Sequence changes in a nanobody against an IS110 family transposase

The target is an IS110 family transposase from Alphaproteobacteria; the sequence used may be a single domain of it. Transposases of this kind catalyze the movement of mobile DNA elements. The binder is a nanobody, a single antibody domain that reaches its target mainly through three loops, CDR1 to CDR3. Every structure and every outcome here is computed; nothing has been measured in an assay.

Target sequence: MFYAALDVSLRSVAVCIIDSDGKVRFERSVPSDVPDLVACLNEFGEPIHQVGLEAGTLTQHLTYGLREAGFDVVCMEARQVAAALSANLH

Starting nanobody: EVQLVESGGGLVQTGDSLRLSCAASGSTSGITVMAWFRQAPGKQRELVARVQSSGGTNYADFAKVRFTISRDTAKQTVYLQMSSLRPEDTAVYYCAVFAGPYTYWGQGTQVTVSS

Both chains are numbered sequentially from their first residue. The site on the target combines the segment from D33 to P35, D36 and the helix carrying V38, A39 and N42, the loop G45 to H49, and a second stretch from E68 to F71. It is a mixed surface: nonpolar V38, A39, A69 and F71 lie among polar N42 and acidic D33, D36, E46 and E68. In the starting model, the binder's F98 (CDR3) rests against V38 and A69, and P101 (CDR3) against P35. R50 (CDR2) hydrogen-bonds to N42 and lies against F71. Q52, S54 and N58, all in CDR2, line the G45 to I48 loop, while V33 (CDR1) meets N42. Framework residues F37 and L47 cover the E68 to G70 stretch. Each design below is one swap made in the reference, meaning the best predicted design so far; the first reference is the starting nanobody.

1. In this model, S53R appears to leave the binder better at binding the target. Position 53 is in CDR2. Neither the original serine nor the new arginine holds a steady contact with the target, so the contacts do not explain the gain. The swap replaces a small neutral side chain with a long, positively charged one, and a general charge effect near an acidic surface is possible but unproven. S53R is carried into the reference.

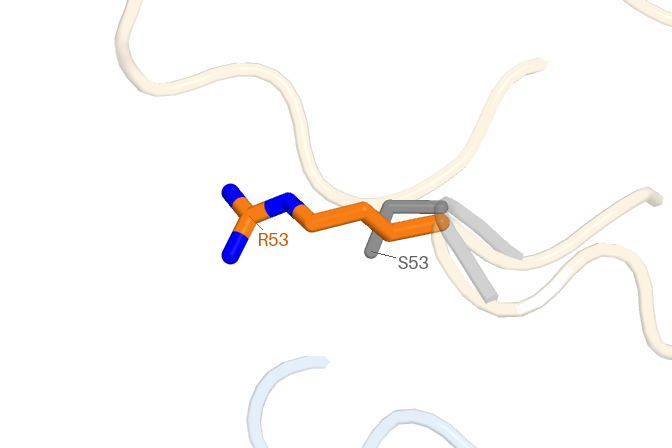
Close-up of S53R, with the old side chain in gray and the new one in orange; no target residue is close enough to be drawn in blue. Dashes in these pictures mark polar contacts in a single prediction; a bond that most other predictions lack is treated as absent in the text.

2. Carrying P101R, the binder is predicted to be improved in binding relative to the reference. In CDR3, P101 lies against the target's P35 and offers no charge. R101 keeps that contact, adds one with D36, and forms salt bridges with both D33 and D36. The likely reason is charge: a positive side chain now faces two acidic residues that proline left unanswered. P101R joins S53R in the reference.

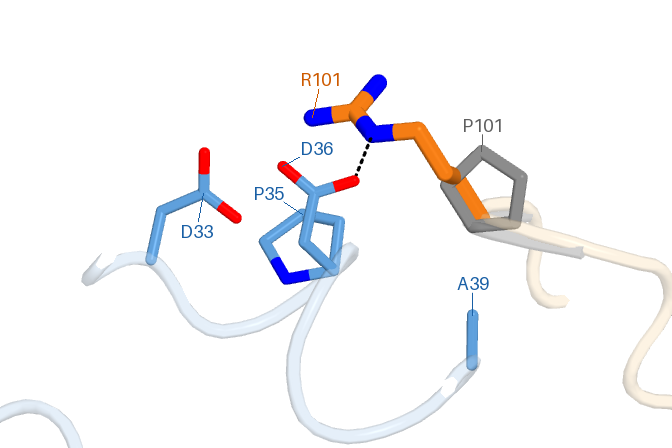
Close-up of P101R with target residues D33, P35, D36 and A39.

3. The binder with G56S is a weaker predicted hit than the reference. G56, in CDR2, only grazes the target's P47. S56 lies more fully against P47 and hydrogen-bonds to E46, yet the prediction falls. The added contacts therefore do not account for the result; perhaps this part of the loop does best with no side chain at all. G56 stays.

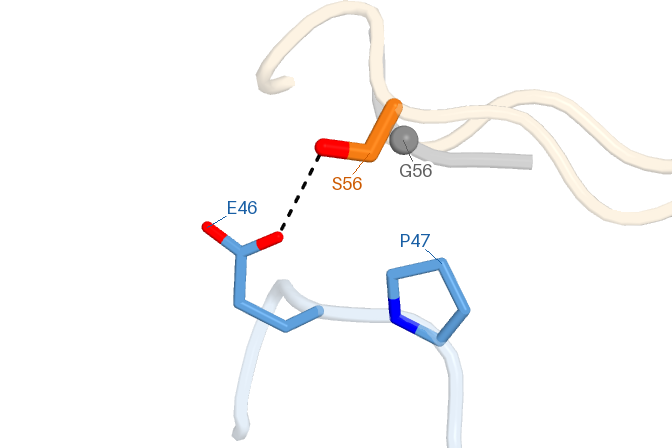
Close-up of G56S with target residues E46 and P47.

4. Once F98G is introduced, the binder becomes a far weaker one by prediction. F98 sits in CDR3 and lies against V38 and A69, a nonpolar part of the site. With glycine there, the model no longer settles on a trustworthy arrangement of the two chains, so no contacts can be read for G98. The loss of the aromatic side chain is the probable cause. The reference keeps F98.

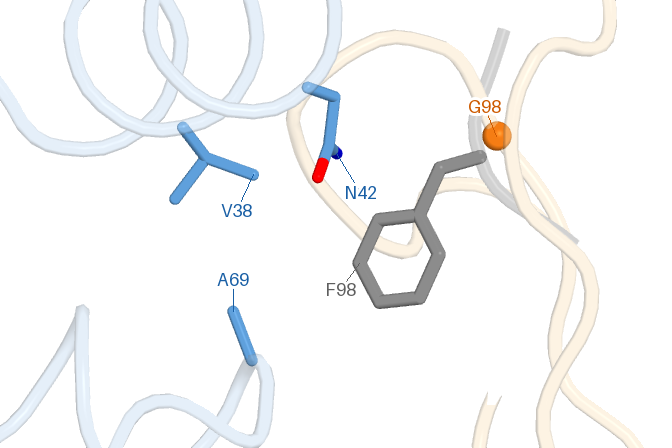
Close-up of F98G, the variant laid onto the earlier design's pose, with target residues V38, N42 and A69.

5. In this model, F98T appears to leave the binder far worse at binding the target. The same phenylalanine, resting on V38 and A69, gives way to a smaller, partly polar side chain. Again the predicted complex is too uncertain for contacts at T98 to be described. Threonine restores some bulk compared with glycine but no aromatic ring, which is consistent with the ring being what matters. The swap is dropped.

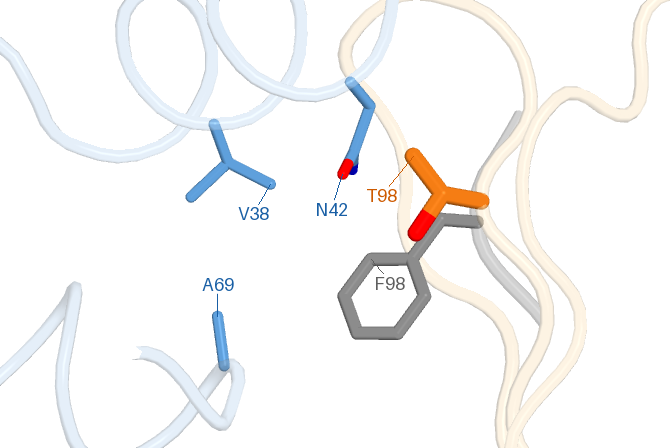
Close-up of F98T with target residues V38, N42 and A69.

6. Carrying V33I, the binder is predicted to be greatly impaired in binding relative to the reference. V33, in CDR1, lies against N42, and I33 does the same. The listed loss is elsewhere: N58 in CDR2 gives up its hydrogen bond to the backbone of I48. Isoleucine is only slightly larger than valine, so the position may have little room to spare, though the contacts alone hardly explain so large a drop. V33 is retained.

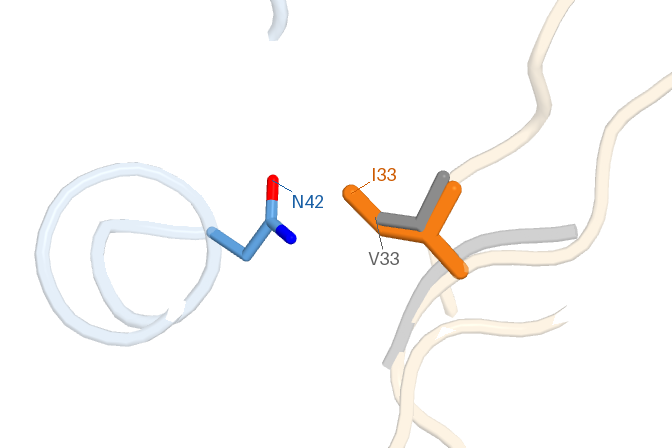
Close-up of V33I with target residue N42.

7. The binder with T32Q is a comparable predicted hit to the reference. T32, in CDR1, has only a marginal contact with N42. The longer glutamine lies properly against N42, but this brings no predicted benefit. One reading is that the extra polar contact is too weak to matter. The reference is unchanged.

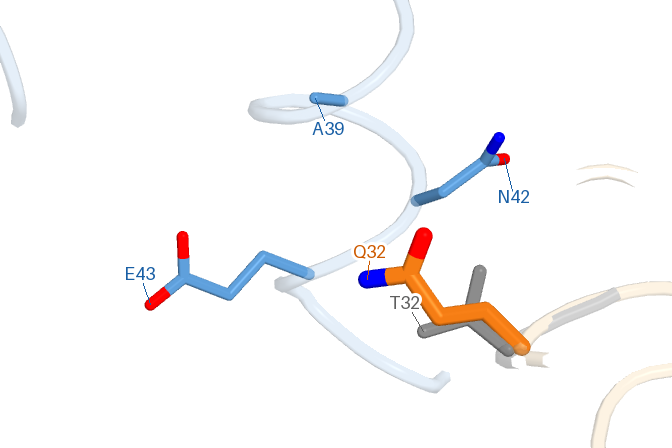
Close-up of T32Q with target residues A39, N42 and E43.

8. Once T57A is introduced, the binder becomes a tighter one by prediction. Position 57 is in CDR2, where threonine has a slight contact with P47. Alanine, smaller and without the hydroxyl group, has the same slight contact. Nothing in the interface therefore explains the improvement, and its origin remains open. T57A is carried forward alongside S53R and P101R.

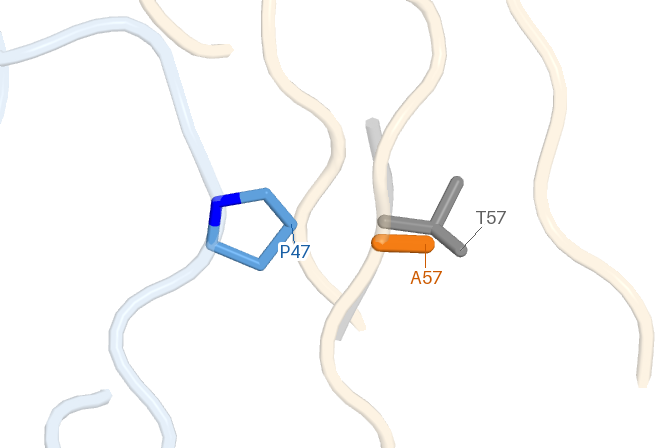
Close-up of T57A with target residue P47.

9. In this model, G30E appears to leave the binder no better or worse at binding the target. Position 30 is in CDR1, and neither glycine nor glutamate holds a steady contact with the target. A new negative charge here goes unnoticed, presumably because the side chain is too far from the interface to matter. G30 stays in the reference.

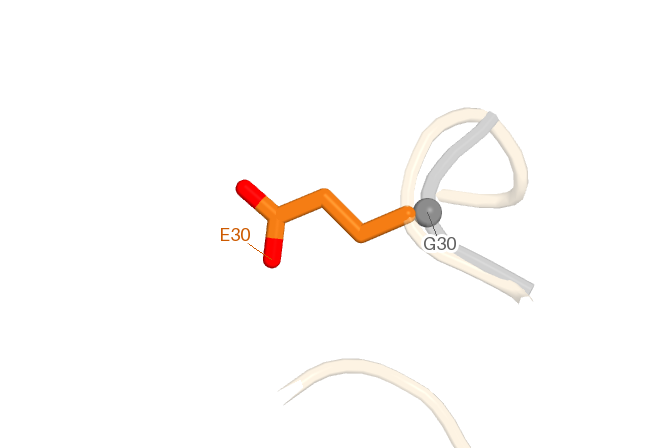
Close-up of G30E; no target residue is close enough to be drawn.

10. Carrying N58D, the binder is predicted to be impaired in binding relative to the reference. In CDR2, N58 lies against P47 and its side chain hydrogen-bonds to the backbone of I48. D58 keeps the first contact and loses the second. Nearby, R50 exchanges its hydrogen bonds to N42 and the A69 backbone for one to the G70 backbone, and F37 loses its contact with E68. Asparagine and aspartate are close in size, so the added negative charge is the likelier culprit. N58 is kept.

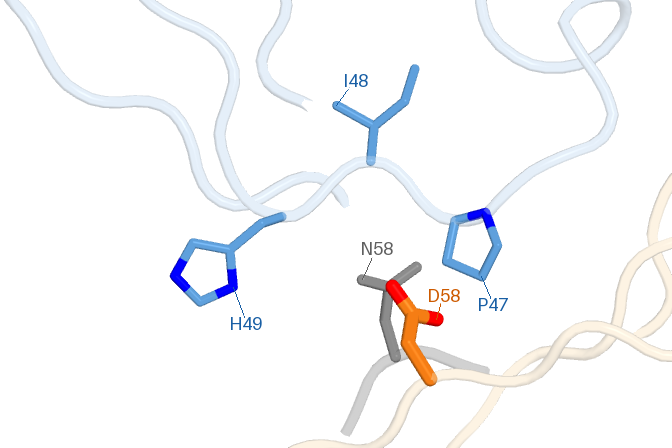
Close-up of N58D with target residues P47, I48 and H49.

11. The binder with G56S is a weaker predicted hit than the reference. This is the swap of design 3, now made in a reference that also carries T57A. S56 again lies against P47 where G56 only grazed it, but this time no hydrogen bond to E46 appears. The prediction falls with or without that bond, which again suggests that a side chain here is itself unwelcome. Glycine remains.

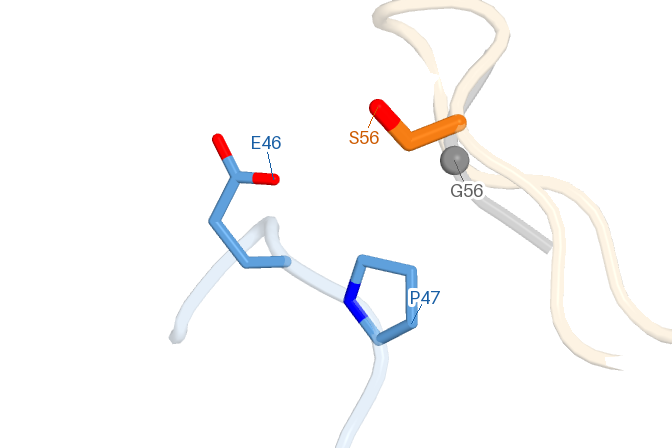
Close-up of G56S with target residues E46 and P47.

12. Once Q52F is introduced, the binder becomes a weaker one by prediction. Q52, in CDR2, lies along G45, E46 and P47, and F52 covers the same three residues. The changes are among its neighbors: R50 loses its hydrogen bond to N42 and gains one to the G70 backbone, N58 loses its bond to the I48 backbone, and F37 no longer meets E68. A bulky aromatic ring may disturb the surrounding polar contacts without adding any of its own. Q52 stays.

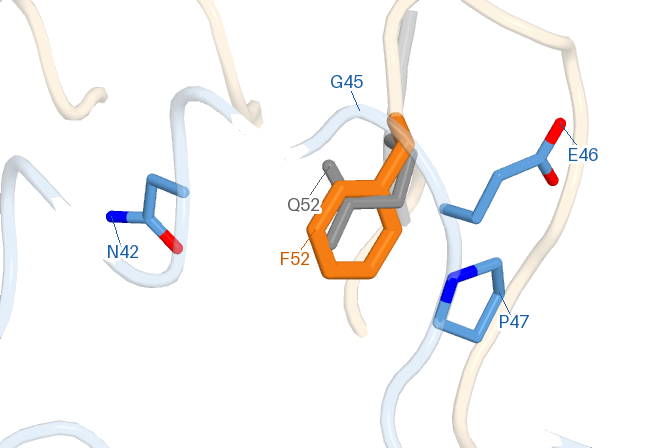
Close-up of Q52F with target residues N42, G45, E46 and P47.

13. In this model, T32R appears to leave the binder no better or worse at binding the target. T32 in CDR1 has its marginal contact with N42; R32 reaches E43 instead and lies against it. The charges are opposite, but no salt bridge is seen, which may be why nothing is gained. As with T32Q, a fuller contact at this position does not change the prediction, and T32 remains.

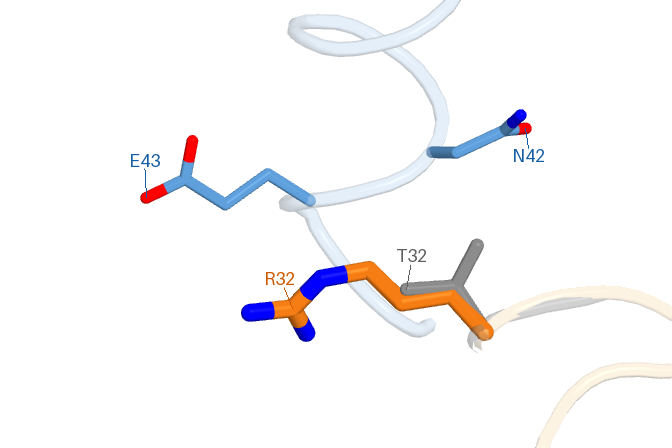
Close-up of T32R with target residues N42 and E43.

14. Carrying R50Y, the binder is predicted to be greatly impaired in binding relative to the reference. In the reference, R50 of CDR2 hydrogen-bonds to N42 and to the backbone of A69, and lies against F71. With tyrosine, the modelled complex loses any dependable arrangement, so its contacts cannot be compared. Tyrosine can form hydrogen bonds and offers a ring, but lacks arginine's length and positive charge, which may be what is missed. R50 is kept.

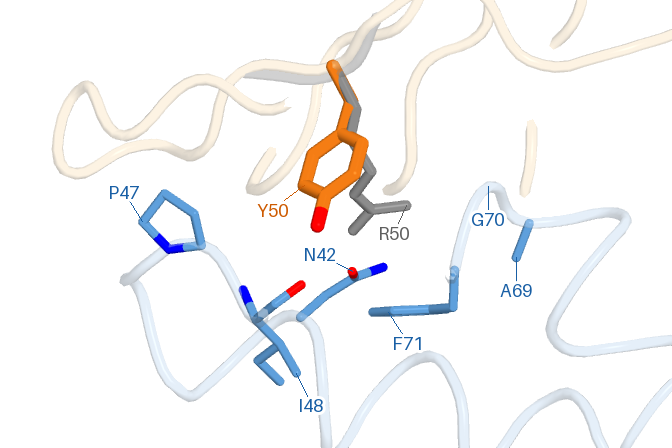
Close-up of R50Y, the variant laid onto the earlier design's pose, with target residues N42, P47, I48, A69, G70 and F71.

15. The binder with F98I is a far weaker predicted hit than the reference. F98 still lies against V38 and A69 in the reference. Isoleucine is nonpolar and fairly large, yet the model cannot place the complex with any certainty, just as with glycine and threonine. Greasiness alone seems insufficient here, which points to the aromatic ring. The reference keeps F98.

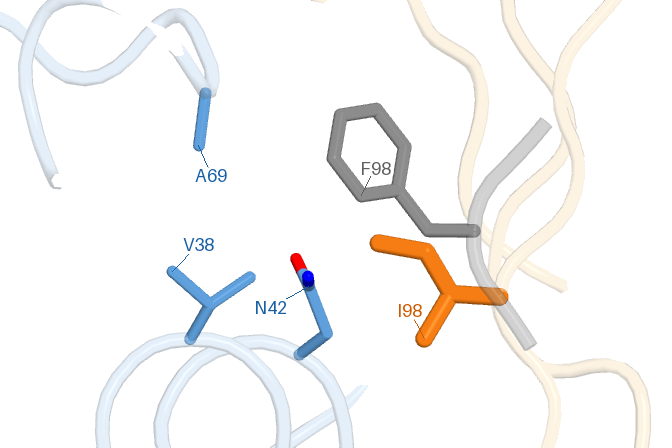
Close-up of F98I with target residues V38, N42 and A69.

16. Once G56N is introduced, the binder becomes a weaker one by prediction. N56 hydrogen-bonds to E46 and lies against P47, where the glycine in CDR2 only grazed P47. Meanwhile N58 loses its hydrogen bond to the I48 backbone. This loss may contribute, but the simpler inference, shared with serine, is that any side chain at 56 carries a cost. G56 stays.

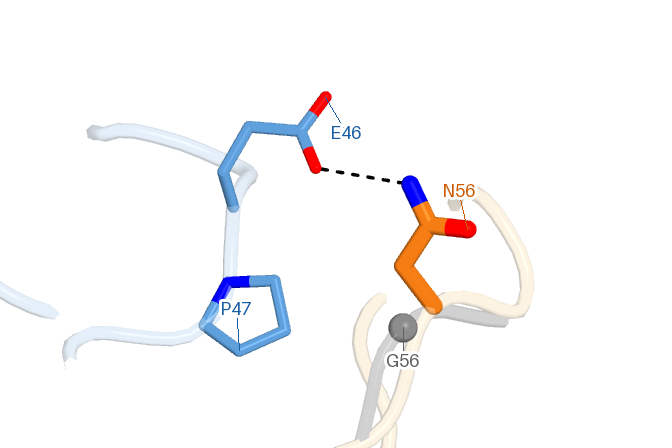
Close-up of G56N with target residues E46 and P47.

17. In this model, R50D appears to leave the binder far worse at binding the target. The swap reverses the charge at the CDR2 position that bonds to N42 and the A69 backbone and lies against F71. No reliable arrangement emerges for D50. Aspartate is short and negative, so like tyrosine it lacks arginine's length and positive charge. R50 remains in the reference.

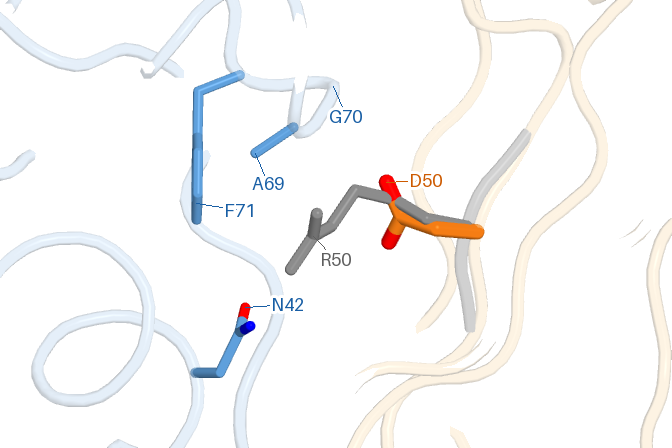
Close-up of R50D, the variant laid onto the earlier design's pose, with target residues N42, A69, G70 and F71.

18. Carrying S54V, the binder is predicted to be greatly impaired in binding relative to the reference. S54, in CDR2, hydrogen-bonds through its side chain to the backbone of G45. V54 keeps only a faint contact with G45, and R50 loses its bond to the A69 backbone. Valine has no polar group to replace the serine hydroxyl, which probably accounts for at least part of the drop. S54 is retained.

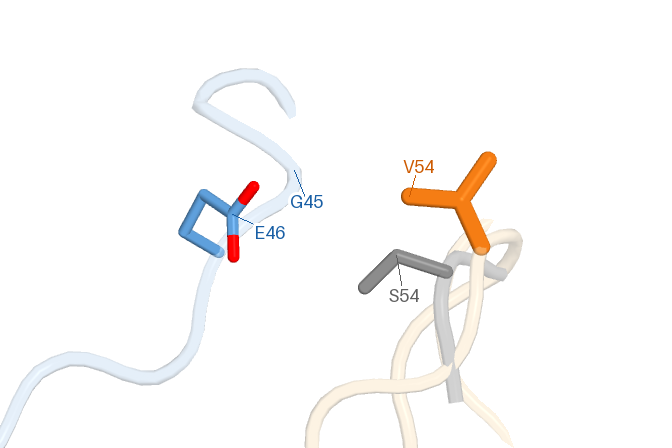
Close-up of S54V with target residues G45 and E46.

19. The binder with S54D is a weaker predicted hit than the reference. Aspartate is polar, but the hydrogen bond from position 54 to the G45 backbone is gone, and the new negative charge sits close to the target's E46. Repulsion between like charges is the plausible reason. The reference again keeps S54.

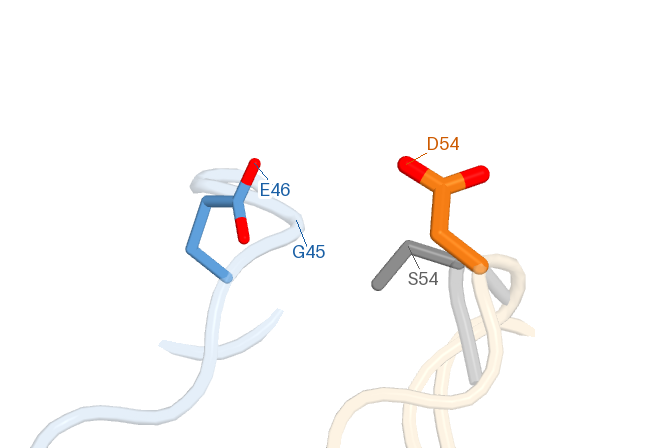
Close-up of S54D with target residues G45 and E46.

The best design overall carries S53R, P101R and T57A, and is predicted to bind far better than the starting nanobody. Its modelled interface is confident.

Final nanobody: EVQLVESGGGLVQTGDSLRLSCAASGSTSGITVMAWFRQAPGKQRELVARVQRSGGANYADFAKVRFTISRDTAKQTVYLQMSSLRPEDTAVYYCAVFAGRYTYWGQGTQVTVSS

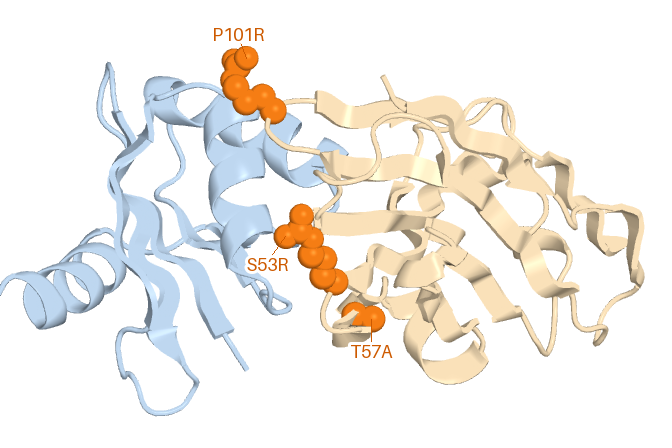
The whole final complex, with the target in pale blue, the binder in pale orange and the side chains that differ from the start as orange spheres.

Taken together, the predictions favor a binder that matches each part of this mixed surface with a distinct kind of side chain. Position 98 needs an aromatic residue against V38 and A69: glycine, threonine and isoleucine all fail there by a wide margin. Position 50 calls for arginine, which serves N42, the A69 backbone and F71 together; neither tyrosine nor aspartate substitutes for it. At position 101, a positive charge facing D33 and D36 is favored over proline.

Along the G45 to I48 loop, the predictions favor small or neutral polar side chains: serine at 54, asparagine at 58 and glutamine at 52. Negative charge is disfavored at 54 and 58, a nonpolar valine at 54 costs even more, and a large ring at 52 brings no new contact. Position 56 is best left as glycine, since both serine and asparagine lower the prediction even while touching the target more. Valine at 33 is also best left alone, although only isoleucine was tried.

Some lessons carry more doubt. S53R and T57A each help when tested singly, but no contact shows why. Positions 30 and 32 tolerate the changes tried without gain. F37 and L47 touch the target but were never varied, so their importance is untested. The broader caution is that extra contacts are not a reliable sign of better predicted binding: what matters more here is keeping the central aromatic and arginine contacts, and answering the target's acidic residues with positive charge where a salt bridge can form.